Designing a minibinder for a mycobacterial DUF1842 protein

Our target is a DUF1842 domain-containing protein from Mycobacterium sp.

Target sequence: MNPETPGLHPHYTLICDDVRLELGNRFSLIGVFQNIVTAQLPISLVKLAAVTYWHGQGTGAAQVRVVSPDRTEVIVISEPTTIDLPAGGFTHNVVLFVNVALQREGTYWVQTLLDSKVVGEVPFSVVLQQPESA

Starting binder sequence: MIKDIEFVGNELKVTFEDDDGKEAEIEFSLAIQDDTVALTLNPFPEELEKNLSGVSVSFAEVAEKALEAAKKNQ

This is the structural model for those sequences.
């Protein structure tokens, strides 16, 4: 990103299990994580939320997607939504994915798109931990 | 408390009712394919935020209600 160019900037993304809308016009991030340890694969991740803080000025279509470790497969993607900020603007974008299919171990990427271009990404890992024989 | 859910294209209009009987409507962007859901709230504007006093609801609860309503309308 060229810092001298006006625009919309995704400042950070946190990934968590869920988000609650709370009293006093707040929200809570529930179960912030960076690793998933599982006894078996494939699995369907019941819930995956991505909370992105946007800052700047401008208008654009934002999406969030989860891509495979080799970045060749888009596993889930949100509908485009408009971010429209005045000068010095800021806002949060919240996406919840339900039933996200995870096929293999590795580092997955939660990517933030602006007008169909990747403008940020955060990783999480999936680790297969075989239980002892029962 | 979720009082009502209305589907409008790729939007989900959810009416919440707080403990004082005040209502607020929030629009989510929604995609459902089979049991996979993508639910988005964006932007999260201050005007809408101030009217949710007394309401606590998770995005997962909204997604569950949306799936239930979609299946009833088949």
């Amino acid at each position: 990103m060229n810092p001298e160019t006006p625009g919309l900037h995704p400042h950070y993304t946190l990934i968590c299990d869920d988000v609650r809308l709370e009293l006093g016009n707040r929200f809570s991030l529930i179960g912030v994580f960076q690793n998933i340890v599982t006894a078996q694969l494939p699995i369907s991740l019941v819930k995956l939320a991505a909370v992105t803080y946007w800052h700047g000025q401008g208008t654009g279509a934002a999406q969030v997607r989860v891509v495979s470790p080799d970045r060749t497969e888009v596993i889930v993607i949100s509908e485009p939504t408009t971010i429209d900020l005045p000068a010095g603007g800021f806002t949060h974008n919240v996406v919840l994915f339900v039933n996200v299919a995870l096929q293999r171990e590795g580092t997955y990427w939660v990517q933030t798109l602006l007008d169909s271009k990747v403008v940020g990404e955060v990783p999480f890992s999936v680790v297969l931990q075989q239980p002892e024989s029962a | 408390m979720i009082k009502d859910i209305e589907f409008v294209g790729n939007e989900l209009k959810v009416t919440f009712e707080d403990d004082d009987g005040k209502e607020a409507e929030i629009e989510f962007s929604l995609a459902i394919q089979d049991d996979t859901v993508a639910l988005t709230l964006n932007p999260f504007p201050e005007e809408l935020e101030k009217n949710l006093s007394g309401v606590s609801v998770s995005f997962a609860e909204v997604a569950e209600k949306a799936l239930e309503a979609a299946k009833k309308n088949q």

All the structures and outcomes here are computed predictions, and none has been tested by experiment.

1. Looking at the binder edit E64→F, the predicted binding verdict is favorable. The glutamate has no lasting contact with the target, whereas the phenylalanine rests against target V46 and V98. Covering these hydrophobic side chains with an aromatic ring probably explains the gain. This variant becomes the current lead.

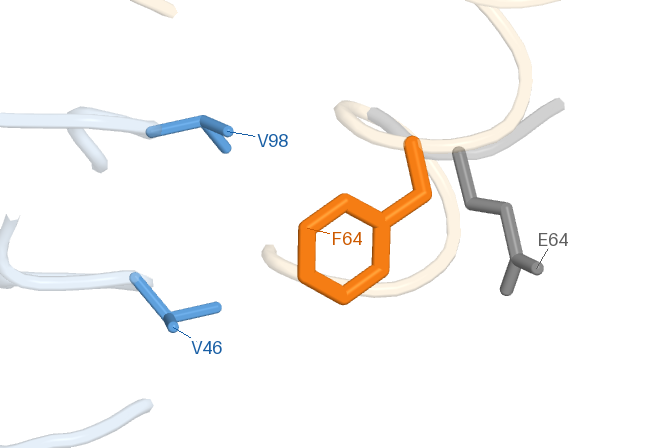
E64→F beside target V46 and V98, with the old side chain in gray, the new one in orange and target residues in blue. Only one of the repeated predictions is pictured each time, with dashes for its possible hydrogen bonds; a bond that most other predictions lack is treated as absent in the text.

2. The T40→S/K50→E/G54→S variant brings no predicted gain or loss, so the current lead stays. Binder T40 sits against target T81 and V95, which the smaller serine only grazes. Binder position 50 stays off the interface, and position 54 just brushes target L23 either way.

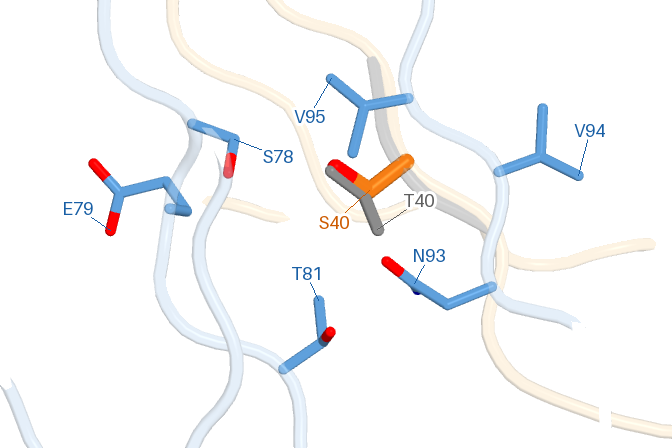
T40→S among target S78, E79, T81, N93, V94 and V95.

3. The L39→F variant's affinity is estimated to be far lower than that of the current lead. Both residues make the same backbone hydrogen bond with target L96, although binder L41 loses contact with target F27. The contacts hardly explain so large a drop; perhaps the ring fits poorly among its neighbors.

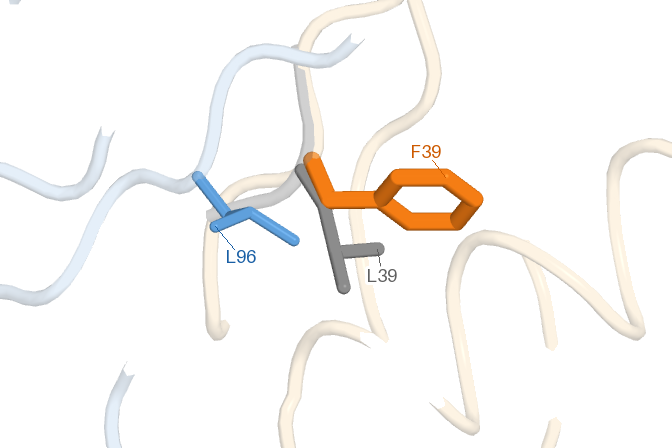
L39→F beside target L96.

4. For A31→K/L41→Y/K50→E, the computed verdict is favorable, and all three edits enter the current lead. Binder Y41 keeps the leucine's contact with target F27 and its backbone bond to V94, while adding contact with target L21 and a hydrogen bond to N25. Binder K31 touches target E79, as the alanine does, but offers an opposite charge; binder E50 stays clear. Nearby, binder N42 gains hydrogen bonds to target T81 and N93. The tyrosine and lysine are both plausible contributors, but we cannot separate them.

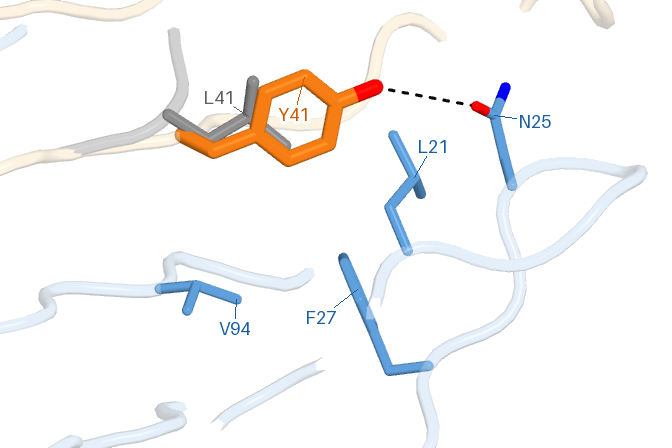
L41→Y with target L21, N25, F27 and V94.

5. The A60→R variant is one to drop: it is predicted to bind far worse. The backbone hydrogen bond to target D18 survives, but the arginine lies against target K47. Repulsion between these positive charges is the likely cost.

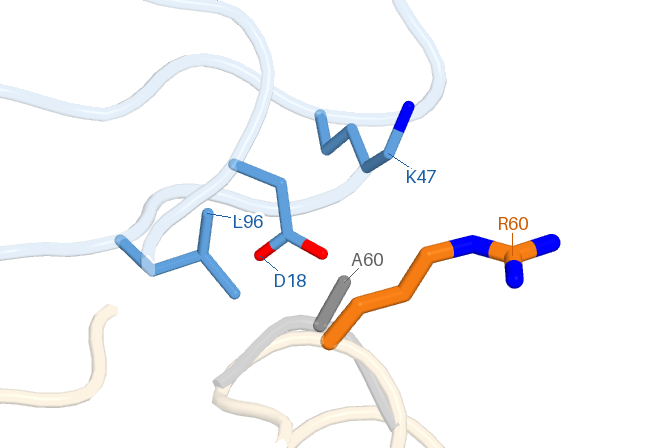
A60→R with target D18, K47 and L96.

6. With I26→L/L39→A/P43→A, estimated affinity is lower than the current lead's. Yet binder L26 settles against target L21, and binder A43 adds backbone hydrogen bonds to target T91 and H92. Binder A39 still pairs with target L96. These contacts do not explain the loss, though shrinking binder L39 may leave a cavity.

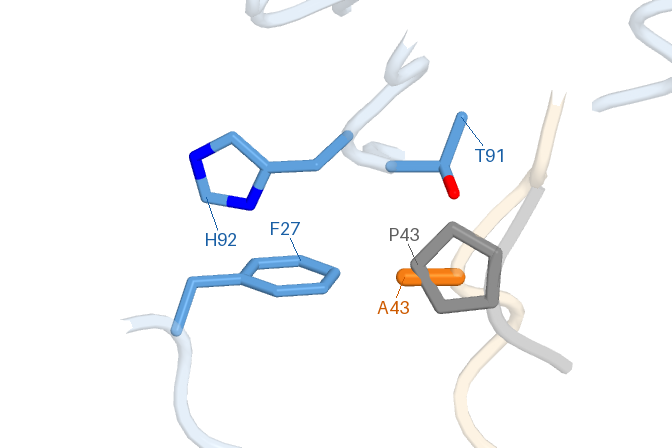
P43→A near target F27, T91 and H92.

7. Looking at T40→S alone, the predicted verdict is neutral, and the current lead keeps its threonine. Removing the methyl group again loosens contact with target T81 and V95, which suggests that this packing contributes little.

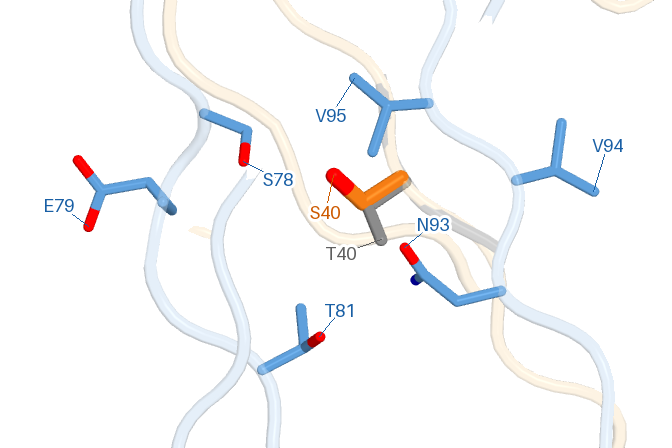
T40→S with target S78, E79, T81, N93, V94 and V95.

8. The D35→F/N42→S/N51→V variant is set aside, with far weaker modelled binding. Binder position 42 trades hydrogen bonds to target T81 and N93 for one to the backbone of H92, while still touching N93. Binder F35 retains the backbone bond to target N99, and binder V51 only skims target L21. Lost polar bonds or exposed hydrophobic groups could be responsible.

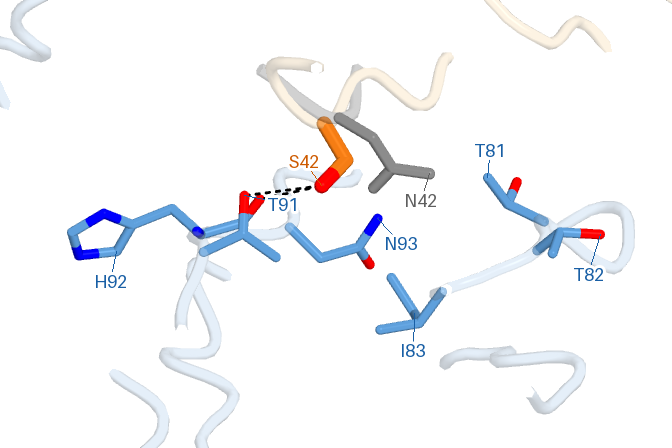
N42→S among target T81, T82, I83, T91, H92 and N93.

9. The affinity of T36→V/A38→F/F59→R is estimated to be far below the current lead's. The binder cannot be placed reliably, so we have only the old contacts to read. Binder T36 touches target V76, binder A38 fits against target S78 and F97, and binder F59 nestles among target V19, L21, V94 and L96. A charge in that hydrophobic patch is a strong suspect, though crowding at binder position 38 could also matter.

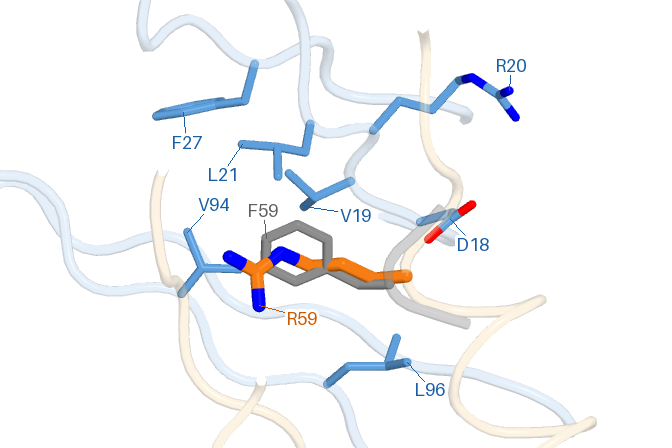
F59→R with target D18, V19, R20, L21, F27, V94 and L96.

10. For S29→A/V37→K/E46→R, the computed verdict is strongly unfavorable. Binder V37 lies against target V98 and pairs with its backbone; the lysine loses that bond and hardly reaches V98. Binder A29 and R46 make no consistent target contact. Disrupted strand pairing is a reasonable explanation, although no edit is isolated.

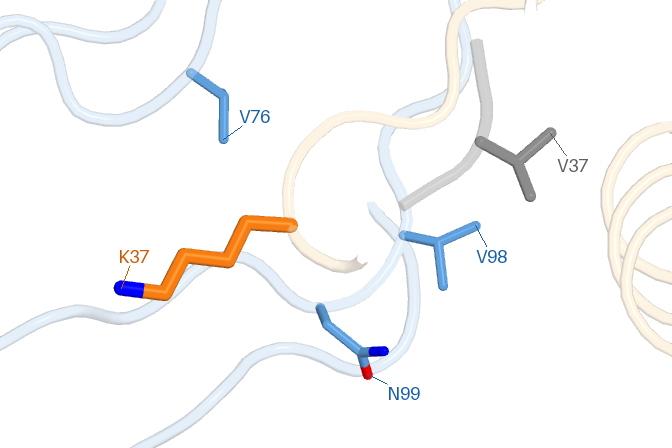
V37→K near target V76, V98 and N99, with the old binder superimposed on the new pose.

11. The D35→Y variant is dropped, as it is expected to bind worse. Its backbone still bonds to target N99, and the ring finds no new partner. The contacts leave the reason open; a small, polar aspartate may simply suit this binder loop better.

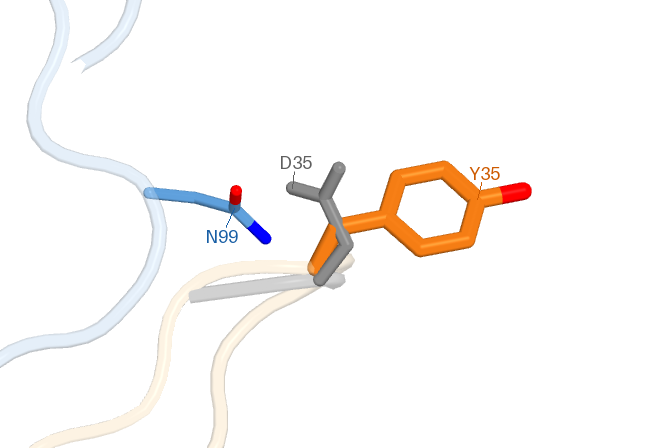
D35→Y beside target N99.

12. The S29→Q/L39→I/S58→Y variant has lower estimated affinity than the current lead. Binder Q29 reaches target T81, and binder I39 keeps the backbone bond to target L96. Binder Y58 gives up the serine's hydrogen bond to target D18, lying across target D18, R20 and I30 and bonding to R20. Meanwhile, binder S56 loses its bonds to that arginine. This rearrangement may be costly, as may the isoleucine's different shape.

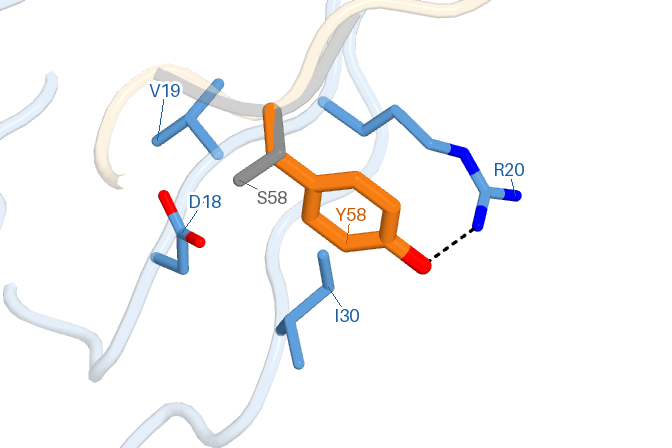
S58→Y with target D18, V19, R20 and I30.

13. Looking at Y41→L/V57→E/F64→E, the predicted verdict is strongly unfavorable. Binder position 41 loses target L21 and N25, and binder position 64 loses target V46 and V98, undoing the gain of variant 1. Binder E57 preserves backbone pairing with target L21 but brings a charge near that hydrophobic residue. All three edits may contribute.

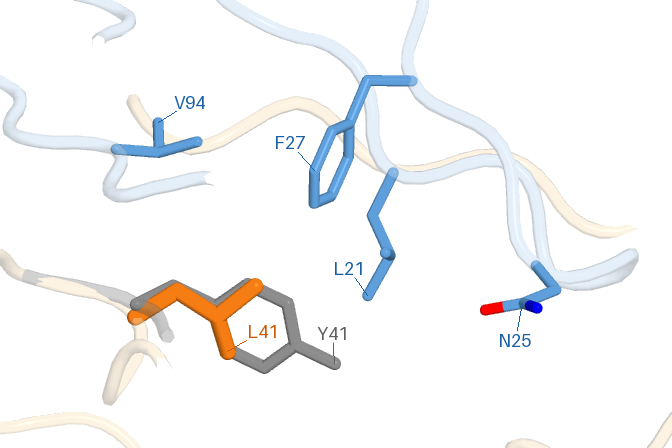
Y41→L with target L21, N25, F27 and V94.

14. The K31→A/E47→G/A63→T variant is discarded, with far worse predicted binding. Binder A31 still touches target E79, without the complementary charge, and G47 may loosen the binder's first helix. Binder T63 presses against target V98, while binder V37 loses its packing there and binder F64 loses target V46. The larger threonine may be displacing its neighbors.

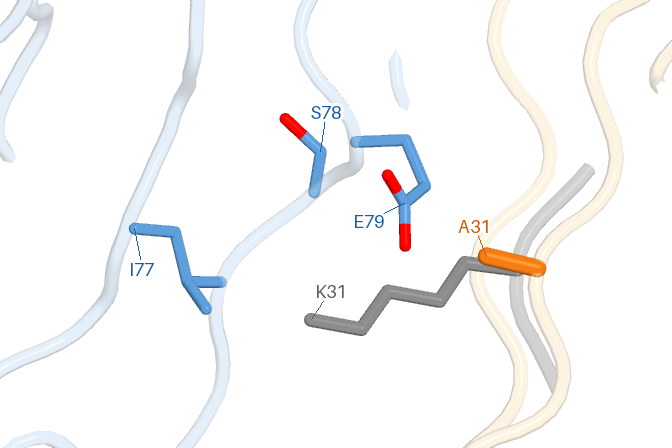
K31→A near target I77, S78 and E79.

15. For L39→G/P43→I/F64→R, estimated affinity falls far below the current lead's, and no dependable bound arrangement emerges. The edits remove a leucine from the binder strand paired with target L96, a proline touching target F27 and H92, and the ring covering target V46 and V98. A floppier strand and a charge facing valines are both plausible causes.

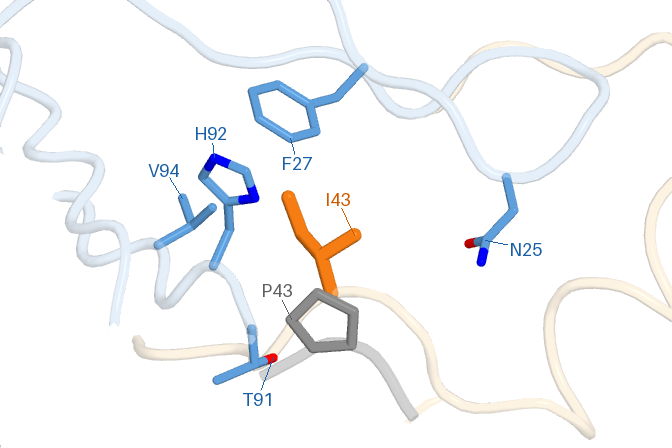
P43→I with target N25, F27, T91, H92 and V94.

16. Looking at E46→K, the computed verdict is neutral, and the current lead stands. Neither side chain holds a contact with the target, which probably explains why reversing the charge matters so little.

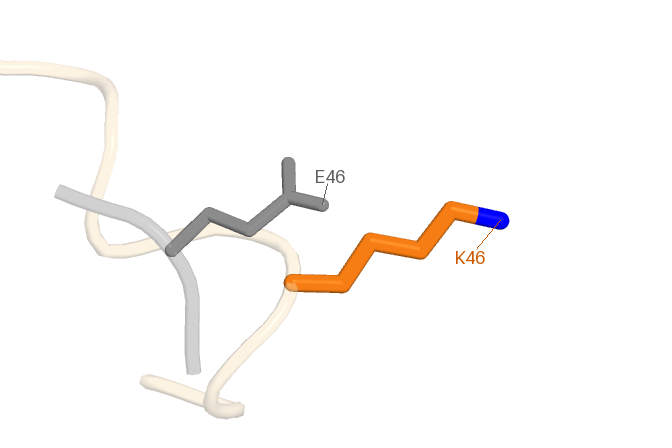
E46→K, with the old binder superimposed on the new pose and no target residue near enough to draw.

17. The S29→P variant is a keeper: it is predicted to bind better and becomes the current lead. The serine only brushes target E79 and T81, whereas the proline sits against T81. Binder N10 also gains a hydrogen bond to target E79, although binder Y41 loses contact with target L21. Proline often disrupts strands, but here its compact ring seems to improve the local fit.

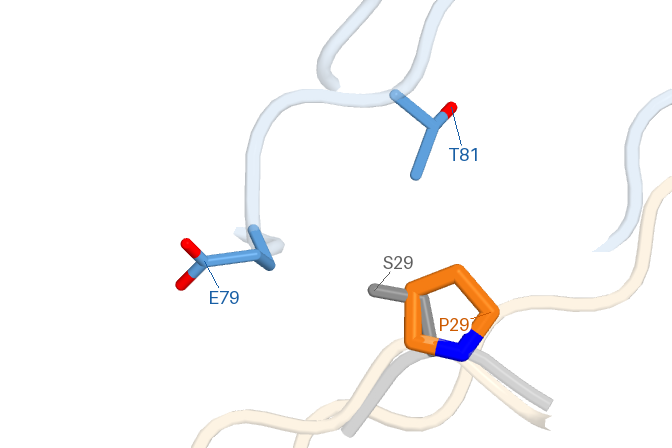
S29→P beside target E79 and T81.

The best design overall therefore carries S29→P/A31→K/L41→Y/K50→E/E64→F. It is predicted to bind far better than the starting design, and its interface is modelled with confidence.

Final sequence: MIKDIEFVGNELKVTFEDDDGKEAEIEFPLKIQDDTVALTYNPFPEELEENLSGVSVSFAEVAFKALEAAKKNQ

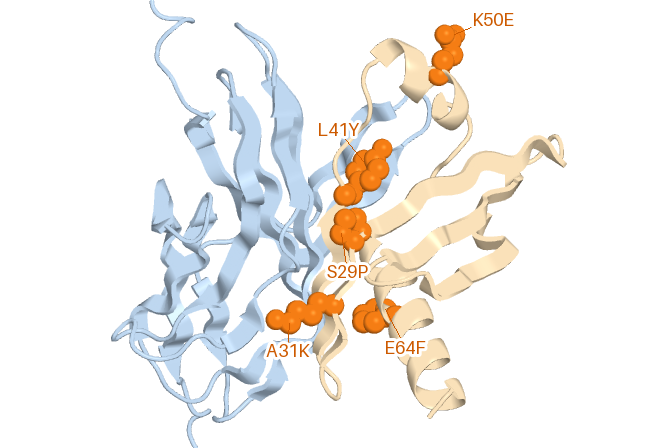
The whole final complex, with the target in pale blue, the binder in pale orange and the side chains changed from the start as orange spheres.

So what does this target want? The predictions favor backbone pairing along two of its strands: binder V37, L39 and Y41 with target V98, L96 and V94, and binder V57 and F59 with target L21 and V19. They also favor aromatic cover for the hydrophobic surface, with binder F59 among target V19, L21, F27, V94 and L96, binder Y41 on target F27, and binder F64 on target V46 and V98.

Around that core, they favor proline at binder position 29 and retain small polar residues: binder N42 bonding to target T81 and N93, binder S56 to target R20 and E22, and binder S58 to target D18. Of the edits kept, only E64→F and S29→P show a predicted benefit on their own.

On the binder, the predictions argue against replacing L39, putting an aromatic ring at position 35, or placing arginine at position 60 beside target K47. Less certainly, because those edits come in groups, they discourage charges at binder positions 37, 57, 59 and 64, and extra bulk at 38 and 63.